Our target was pseudoazurin from Roseomonas.

Target sequence: MRNSTRAIAGLLMAGAMLGGPALAAEHEVRMLDRGEAGMMVFEPSLLRIAPGDSLRFRASNPGHNAESIPAMAPEGAPLFKGRMNEEITVTFDRPGIYGIQCKPHYGMGMVGLVVVGEGEAARANLEQARAASHPTRARERFQRMFQGLGD

Starting minibinder sequence: NQQRQEEINEKVNEYELKLIEKFPEFLEQQEQQQGGRLSDKQLEKFTDAFLKEKKKLLKEYRKKLEQQ

Every structure and every effect on binding here was a computational prediction, not a measurement.

We began with Leu17Gln + Asp48Gln + Lys54Ala in the binder. Leu17 lay against target Met84, Asp48 formed a salt bridge with target Arg34, and Lys54 grazed target Pro62 and Gly63. Against the parent, meaning the best design so far, these mutations were predicted to leave a far poorer binder. No reliable pose emerged. Losing the hydrophobic contact or the charge pair could have mattered, but we could not separate them.

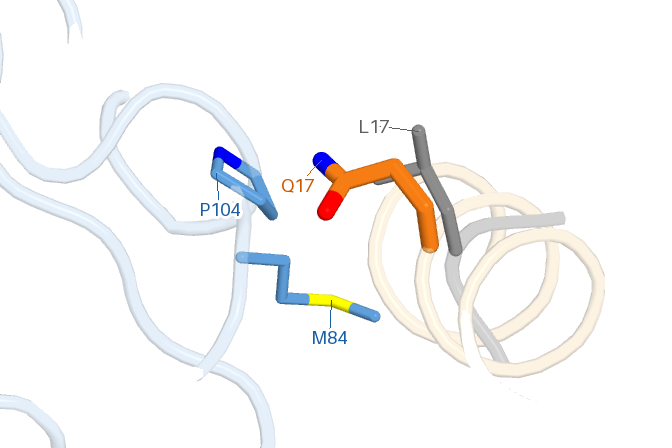
Leu17Gln overlaid on the parent's pose near Met84 and Pro104, with the old side chain gray, the new one orange and target residues blue. These views use one predicted model apiece and draw its polar contacts as dashes; the discussion ignores those that don't recur across predictions.

Trial 2 was Leu51Tyr, in the binder's second helix, where leucine rested on target Asp33 and Met40. Applied to the parent, it strongly disfavored predicted binding. The model could not place the binder with confidence, perhaps because the larger, rigid ring did not fit.

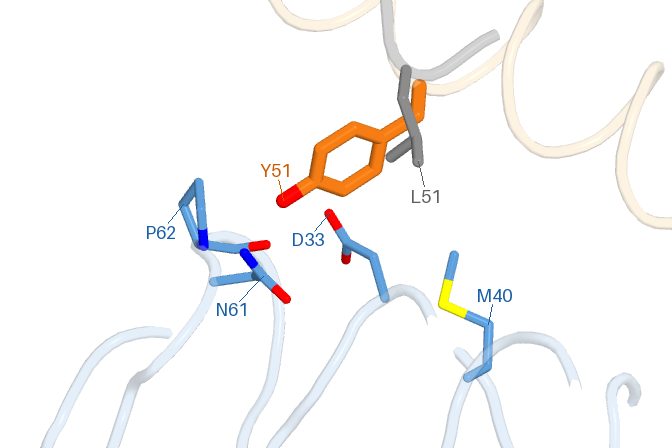
Leu51Tyr overlaid on the parent's pose near target Asp33, Met40, Asn61 and Pro62.

Next came Lys52Ala, at a second-helix position with no consistent target contact. Predicted binding stayed put. Alanine made no contact either, and although binder Asp40 gained a salt bridge to target Arg137, we kept the parent.

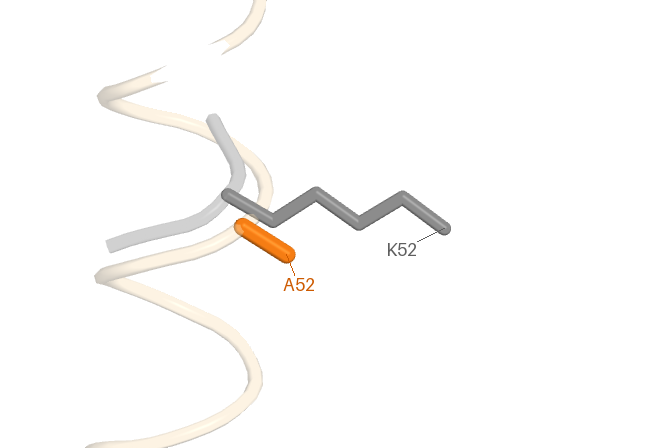
Lys52Ala, with no target residue close enough to draw.

Trial 4 moved to the first helix with Glu16Val + Leu17Asp + Ile20Asn. Glu16 hydrogen-bonded to the target's Gly63 backbone and Asn85. It shared target Met84 with Leu17, while Ile20 sat against target Gly63, Pro104 and His105. The set was predicted to make a much poorer binder, with no dependable pose. It removed hydrogen bonding and put polar groups where hydrocarbon had been, and either could have been costly.

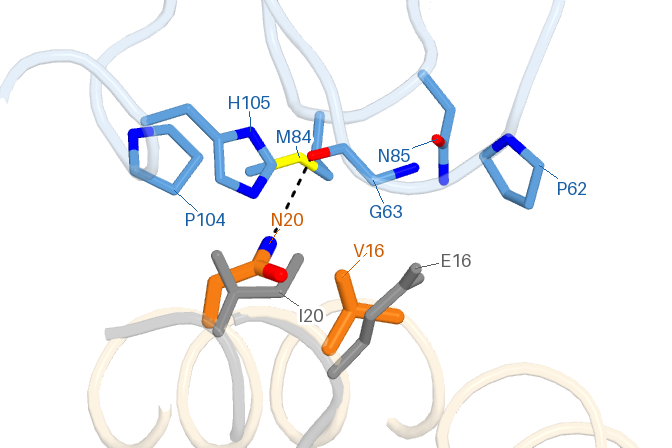
Ile20Asn and Glu16Val near target Gly63, Met84, Asn85, Pro104 and His105.

Trial 5 combined Asn13His + Glu16Asp + Arg37Lys. Asn13, like Glu16, hydrogen-bonded to target Asn85. Arg37, in the binder's loop, paired with target Glu140 but also leaned on the like-charged Arg137. These mutations heavily disfavored binding in the prediction, and the pose was uncertain. Even conservative swaps change reach, and aspartate may have been too short, though no mutation was isolated.

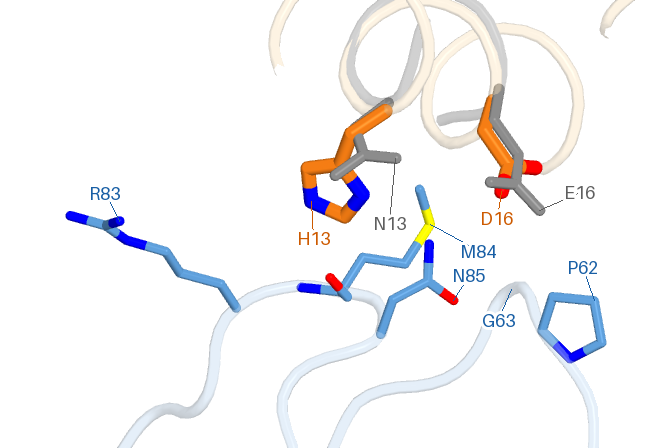
Glu16Asp and Asn13His overlaid on the parent's pose near target Gly63, Met84 and Asn85.

Then we had Phe23Leu + Glu31Asp in the first helix. Phe23 touched target Met108, and Glu31 made a salt bridge with target Arg137. Computed binding went down sharply. Leu23 still reached Met108, while Asp31 only brushed Arg137. The lost ring, the lost salt bridge or both may have been responsible.

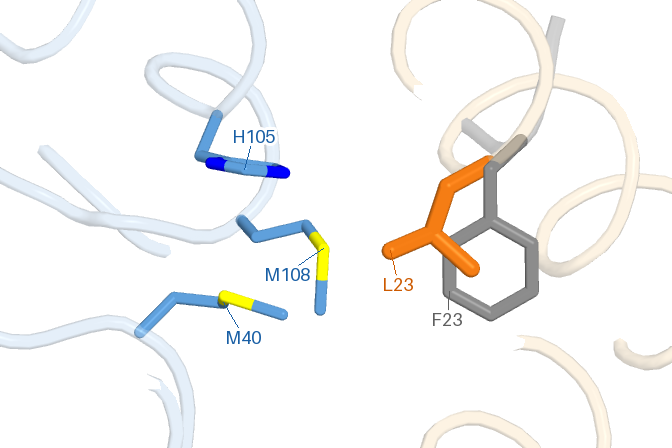
Phe23Leu near target Met40, His105 and Met108.

Trial 7 was Ala49Pro + Lys52Ala, two second-helix positions without lasting target contacts. The pair was predicted to give a better binder, and this became the parent. Neither new residue engaged the target, and binder Thr47 lost touch with target Met108, so contacts did not explain the gain. Since Lys52Ala alone had been neutral, the proline probably contributed, perhaps by reshaping the helix.

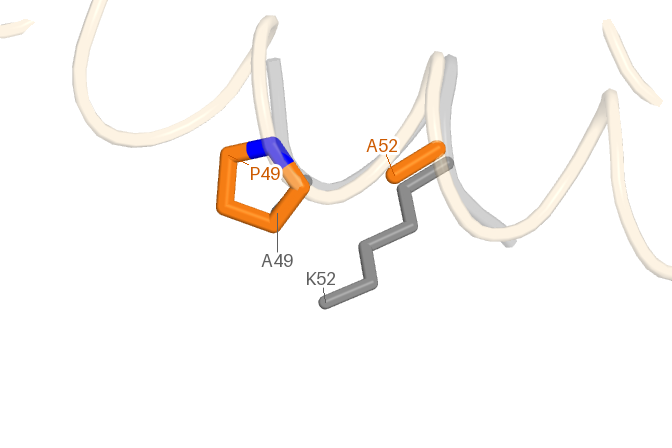
Ala49Pro and Lys52Ala, with no target residue close enough to draw.

Trial 8 brought Asn9Thr + Arg37Gln + Leu58Val. Only Arg37 had steady contacts, with target Arg137 and Glu140. The combination favored predicted binding, and all three mutations were carried forward. Gln37 settled against target Thr136, while Thr9 and Val58 stayed off the interface. Relief of charge repulsion was possible, but these mutations came together, so none could take the credit.

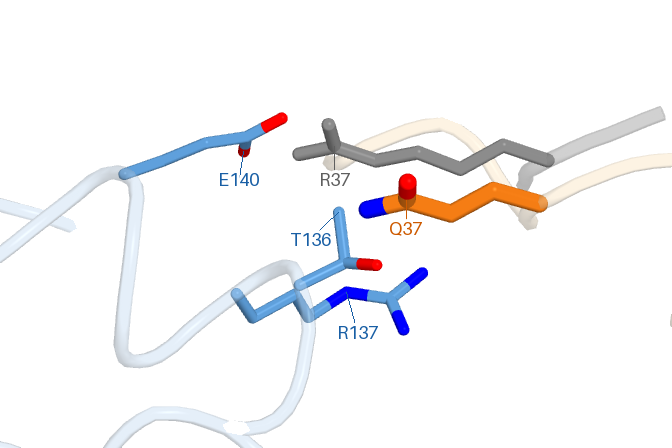
Arg37Gln near target Thr136, Arg137 and Glu140.

Trial 9 was Glu16Tyr + Glu44Ser + Leu51Tyr. Glu16 held its hydrogen bonds to target Gly63 and Asn85, Glu44 paired with target Arg34 and lay along Met39, and Leu51 met target Asp33 and Met40. Predicted binding fell steeply, and no trustworthy pose remained. Leu51Tyr had been damaging by itself, so we learned little about the other two.

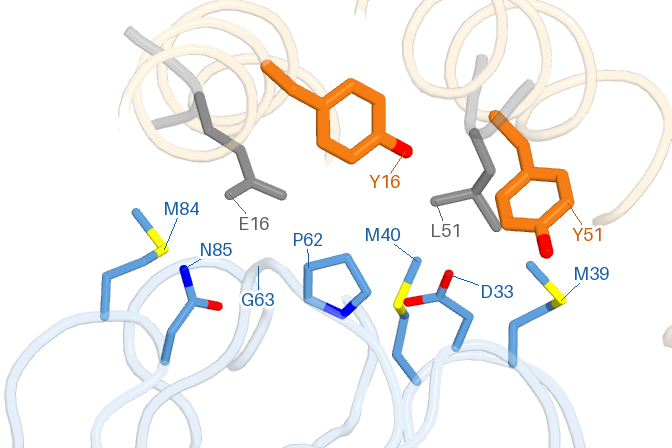
Glu16Tyr and Leu51Tyr near target Asp33, Met40, Gly63, Met84 and Asn85.

Trial 10 changed one residue, Phe23His, where the phenyl ring met target Met108. This was predicted to leave a far poorer binder, one the model could not dock convincingly. A smaller, more polar ring apparently could not substitute, whether against the methionine or within the binder's own fold.

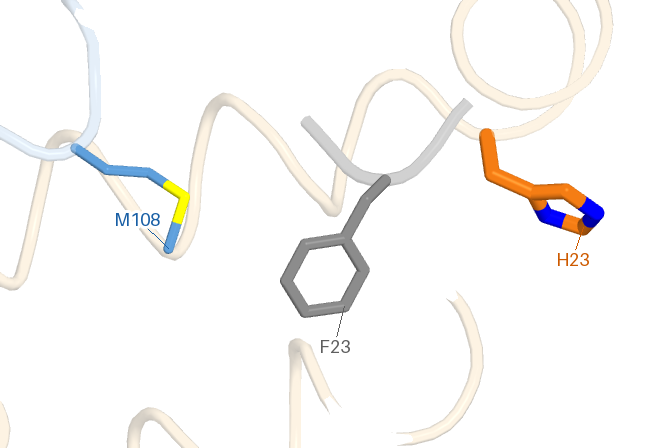
Phe23His overlaid on the parent's pose near target Met108.

Next was Asn13Val, replacing an amide that rested against target Asn85 and hydrogen-bonded to it. It strongly disfavored modelled binding, leaving the pose unresolved. Valine has no side-chain hydrogen-bonding group and is a poor helix former, and either could explain the loss.

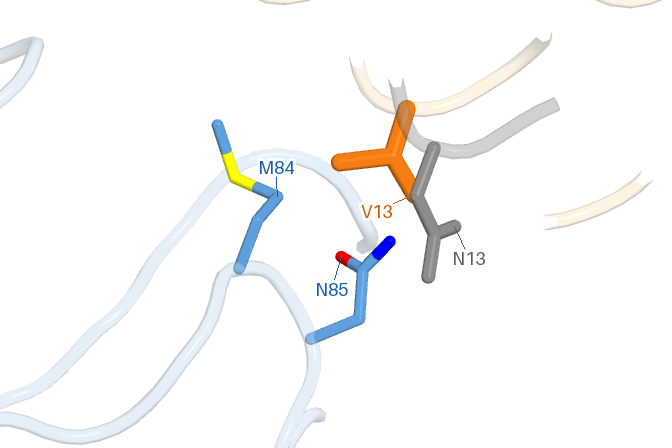
Asn13Val near target Met84 and Asn85.

Trial 12 paired Phe23Asn + Ala52Lys, at the residue touching target Met108 and one away from the interface. Predicted binding dropped a long way. Neither new side chain held a target contact. Lysine and alanine had earlier been interchangeable at 52, so suspicion fell on losing the phenylalanine.

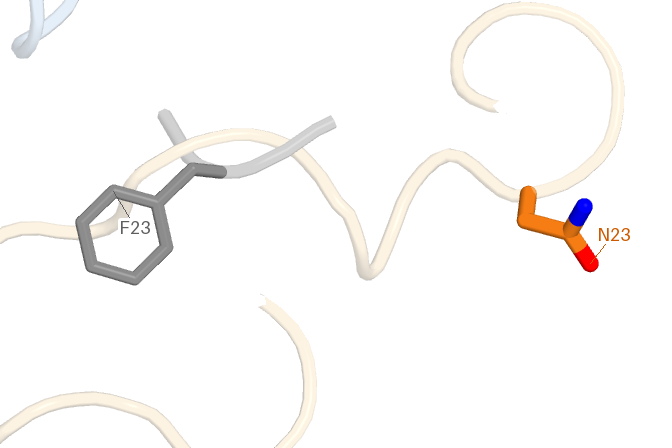
Phe23Asn with the parent laid onto the variant's pose, and no target residue close enough to draw.

Trial 13 was Glu60Lys, late in the second helix, where glutamate had no regular target partner. It was predicted to leave the binder essentially unchanged, so the parent stood. Lysine found no partner either, which probably explained why the charge reversal was tolerated.

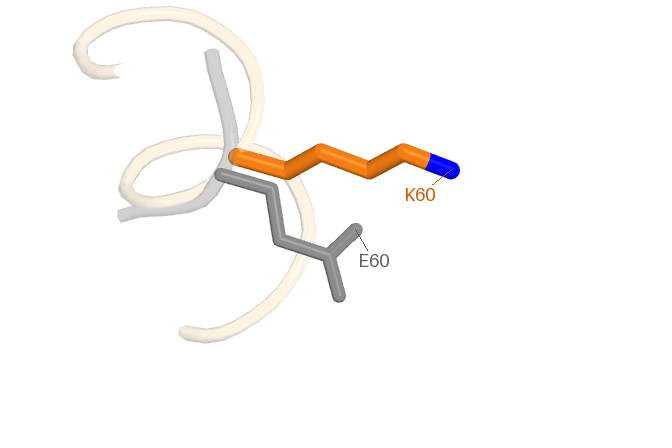
Glu60Lys, with no target residue close enough to draw.

Then came Pro24Asn in the first helix, where proline made no sustained target contact. This strongly favored predicted binding and gave us a new parent. Asn24 hydrogen-bonded to the backbone of target Pro104, a plausible source of the gain, and removing proline may also have relaxed the helix. Binder Phe23 lost its contact with target Met108, so that contact was probably not the whole reason phenylalanine had mattered.

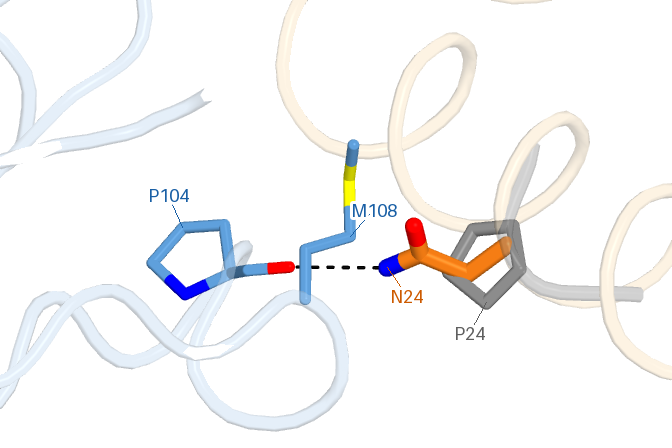
Pro24Asn near target Pro104 and Met108.

Trial 15 was Glu10Arg + Gln37Arg. Glu10 was off the interface, and Gln37 by now lay against target Arg137. Computed binding held about level, and we kept the parent. Arg10 found no partner, and Arg37 only skimmed target Thr136 and Glu140. Arginine's harmless return weakened the repulsion explanation for trial 8.

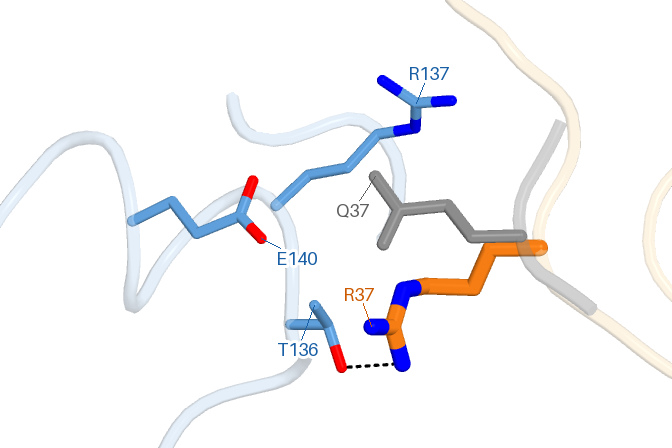
Gln37Arg near target Thr136, Arg137 and Glu140.

Trial 16, Asp48Ser, replaced an aspartate paired with target Arg34. The prediction was for a binder about as good as the parent, which we retained. Serine made no steady contact, so the salt bridge seemed dispensable, perhaps because binder Glu44 also paired with Arg34.

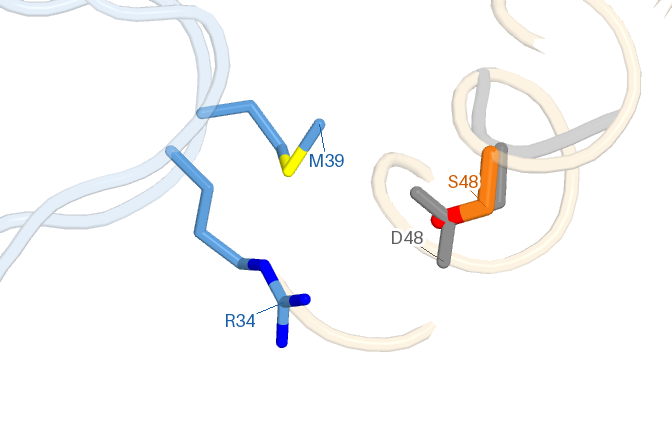
Asp48Ser near target Arg34 and Met39.

Trial 17 was Glu16Tyr + Asn24Leu. Glu16 hydrogen-bonded to target Gly63 and Asn85, and Asn24 to target Pro104. The pair greatly disfavored predicted binding. Tyr16 lay against target Gly63 and Met84, and Leu24 against Met108, but the hydrogen bonds at both positions were gone. Nonpolar contact apparently did not compensate, nor did a new hydrogen bond from binder Gln37 to target Glu140.

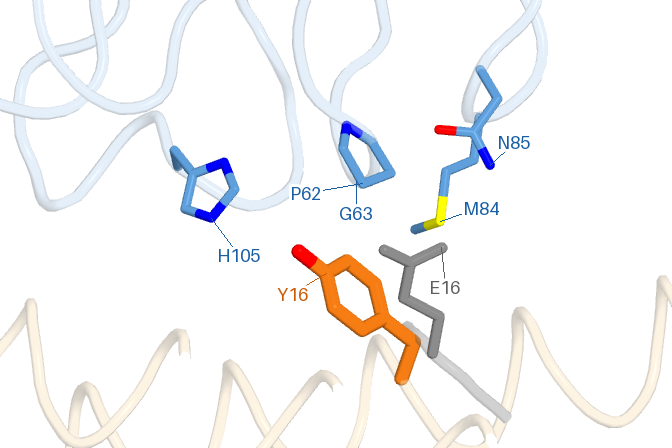
Glu16Tyr near target Pro62, Gly63, Met84, Asn85 and His105.

Trial 18 joined Leu17Gln + Asn24Ala. Leu17 spanned target Met84 and Pro104, and Asn24 bonded to the Pro104 backbone. Predicted binding went down. Gln17 kept only Met84, Ala24 held no contact, and binder Glu16 slipped off Met84. Binder Ile20 and Thr47 gained contacts, but these seemed not to offset the lost leucine and hydrogen bond.

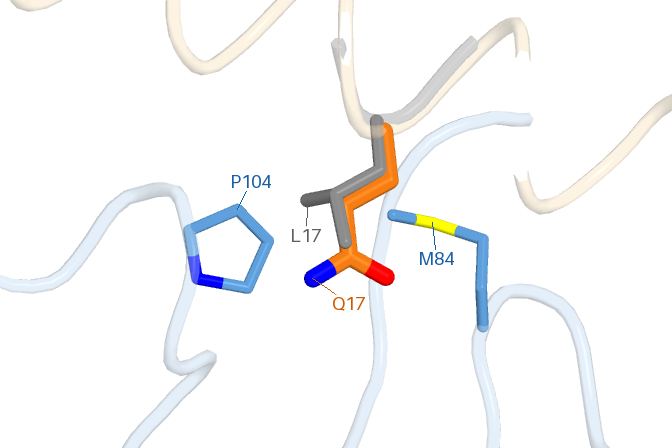
Leu17Gln near target Met84 and Pro104.

Trial 19 was Glu16Arg + Leu38Tyr. Glu16 had its bonds to target Gly63 and Asn85, while Leu38, in the loop, hydrogen-bonded through its backbone to target Arg137. These mutations were predicted to leave a poorer binder. Tyr38 preserved the backbone bond, whereas Arg16 lay across target Pro62, Gly63 and Met84 without hydrogen bonding. That pointed toward position 16, though it did not isolate it.

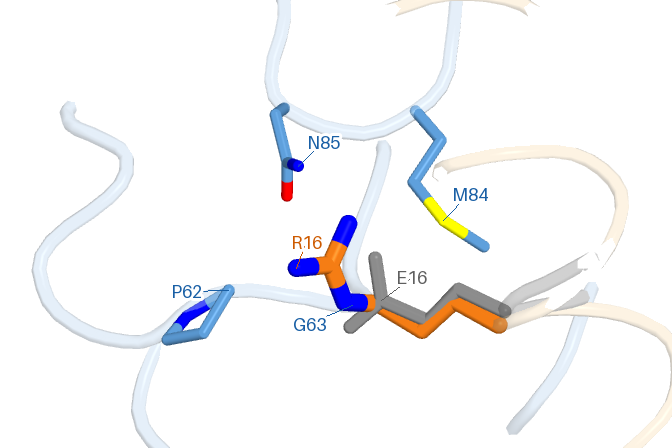
Glu16Arg near target Pro62, Gly63, Met84 and Asn85.

The best design overall was therefore the one from trial 14, carrying Asn9Thr + Pro24Asn + Arg37Gln + Ala49Pro + Lys52Ala + Leu58Val. It had a confidently modelled interface and was predicted to bind far better than the start.

Final sequence: NQQRQEEITEKVNEYELKLIEKFNEFLEQQEQQQGGQLSDKQLEKFTDPFLAEKKKLVKEYRKKLEQQ

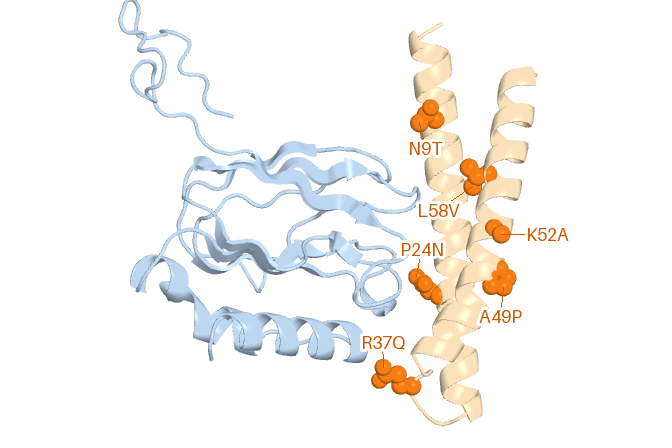
The final complex, with the target pale blue, the binder pale orange and side chains that differ from the start as orange spheres.

So what did this target want? On the binder's first helix, the predictions favored hydrogen-bonding side chains aimed at the target's loops: Asn13 to the Met84 backbone and Asn85, Glu16 to the Gly63 backbone and Asn85, and Asn24 to the Pro104 backbone. Alongside them, the best design kept hydrophobic Leu17 against target Met84 and Pro104, Ile20 against Gly63 and His105, and Leu27 against Met108. Phenylalanine remained the preferred residue at 23, even without a final target contact.

On the second helix, the predictions favored leucine at 51, against target Asp33 and Met40. Binder Leu43 and Thr47 covered target Met108 and Met39, while acidic Asp40 and Glu44 met target Arg137 and Arg34, though none of these was tested alone. Positions 48, 52 and 60, and probably 37, tolerated change.

The predictions argued against tyrosine at 51, valine at 13, histidine at 23 and proline at 24. With less certainty, since those mutations came in groups, they also argued against polar residues at 17 and 20, and against giving up the hydrogen bonds of Glu16 and Asn24.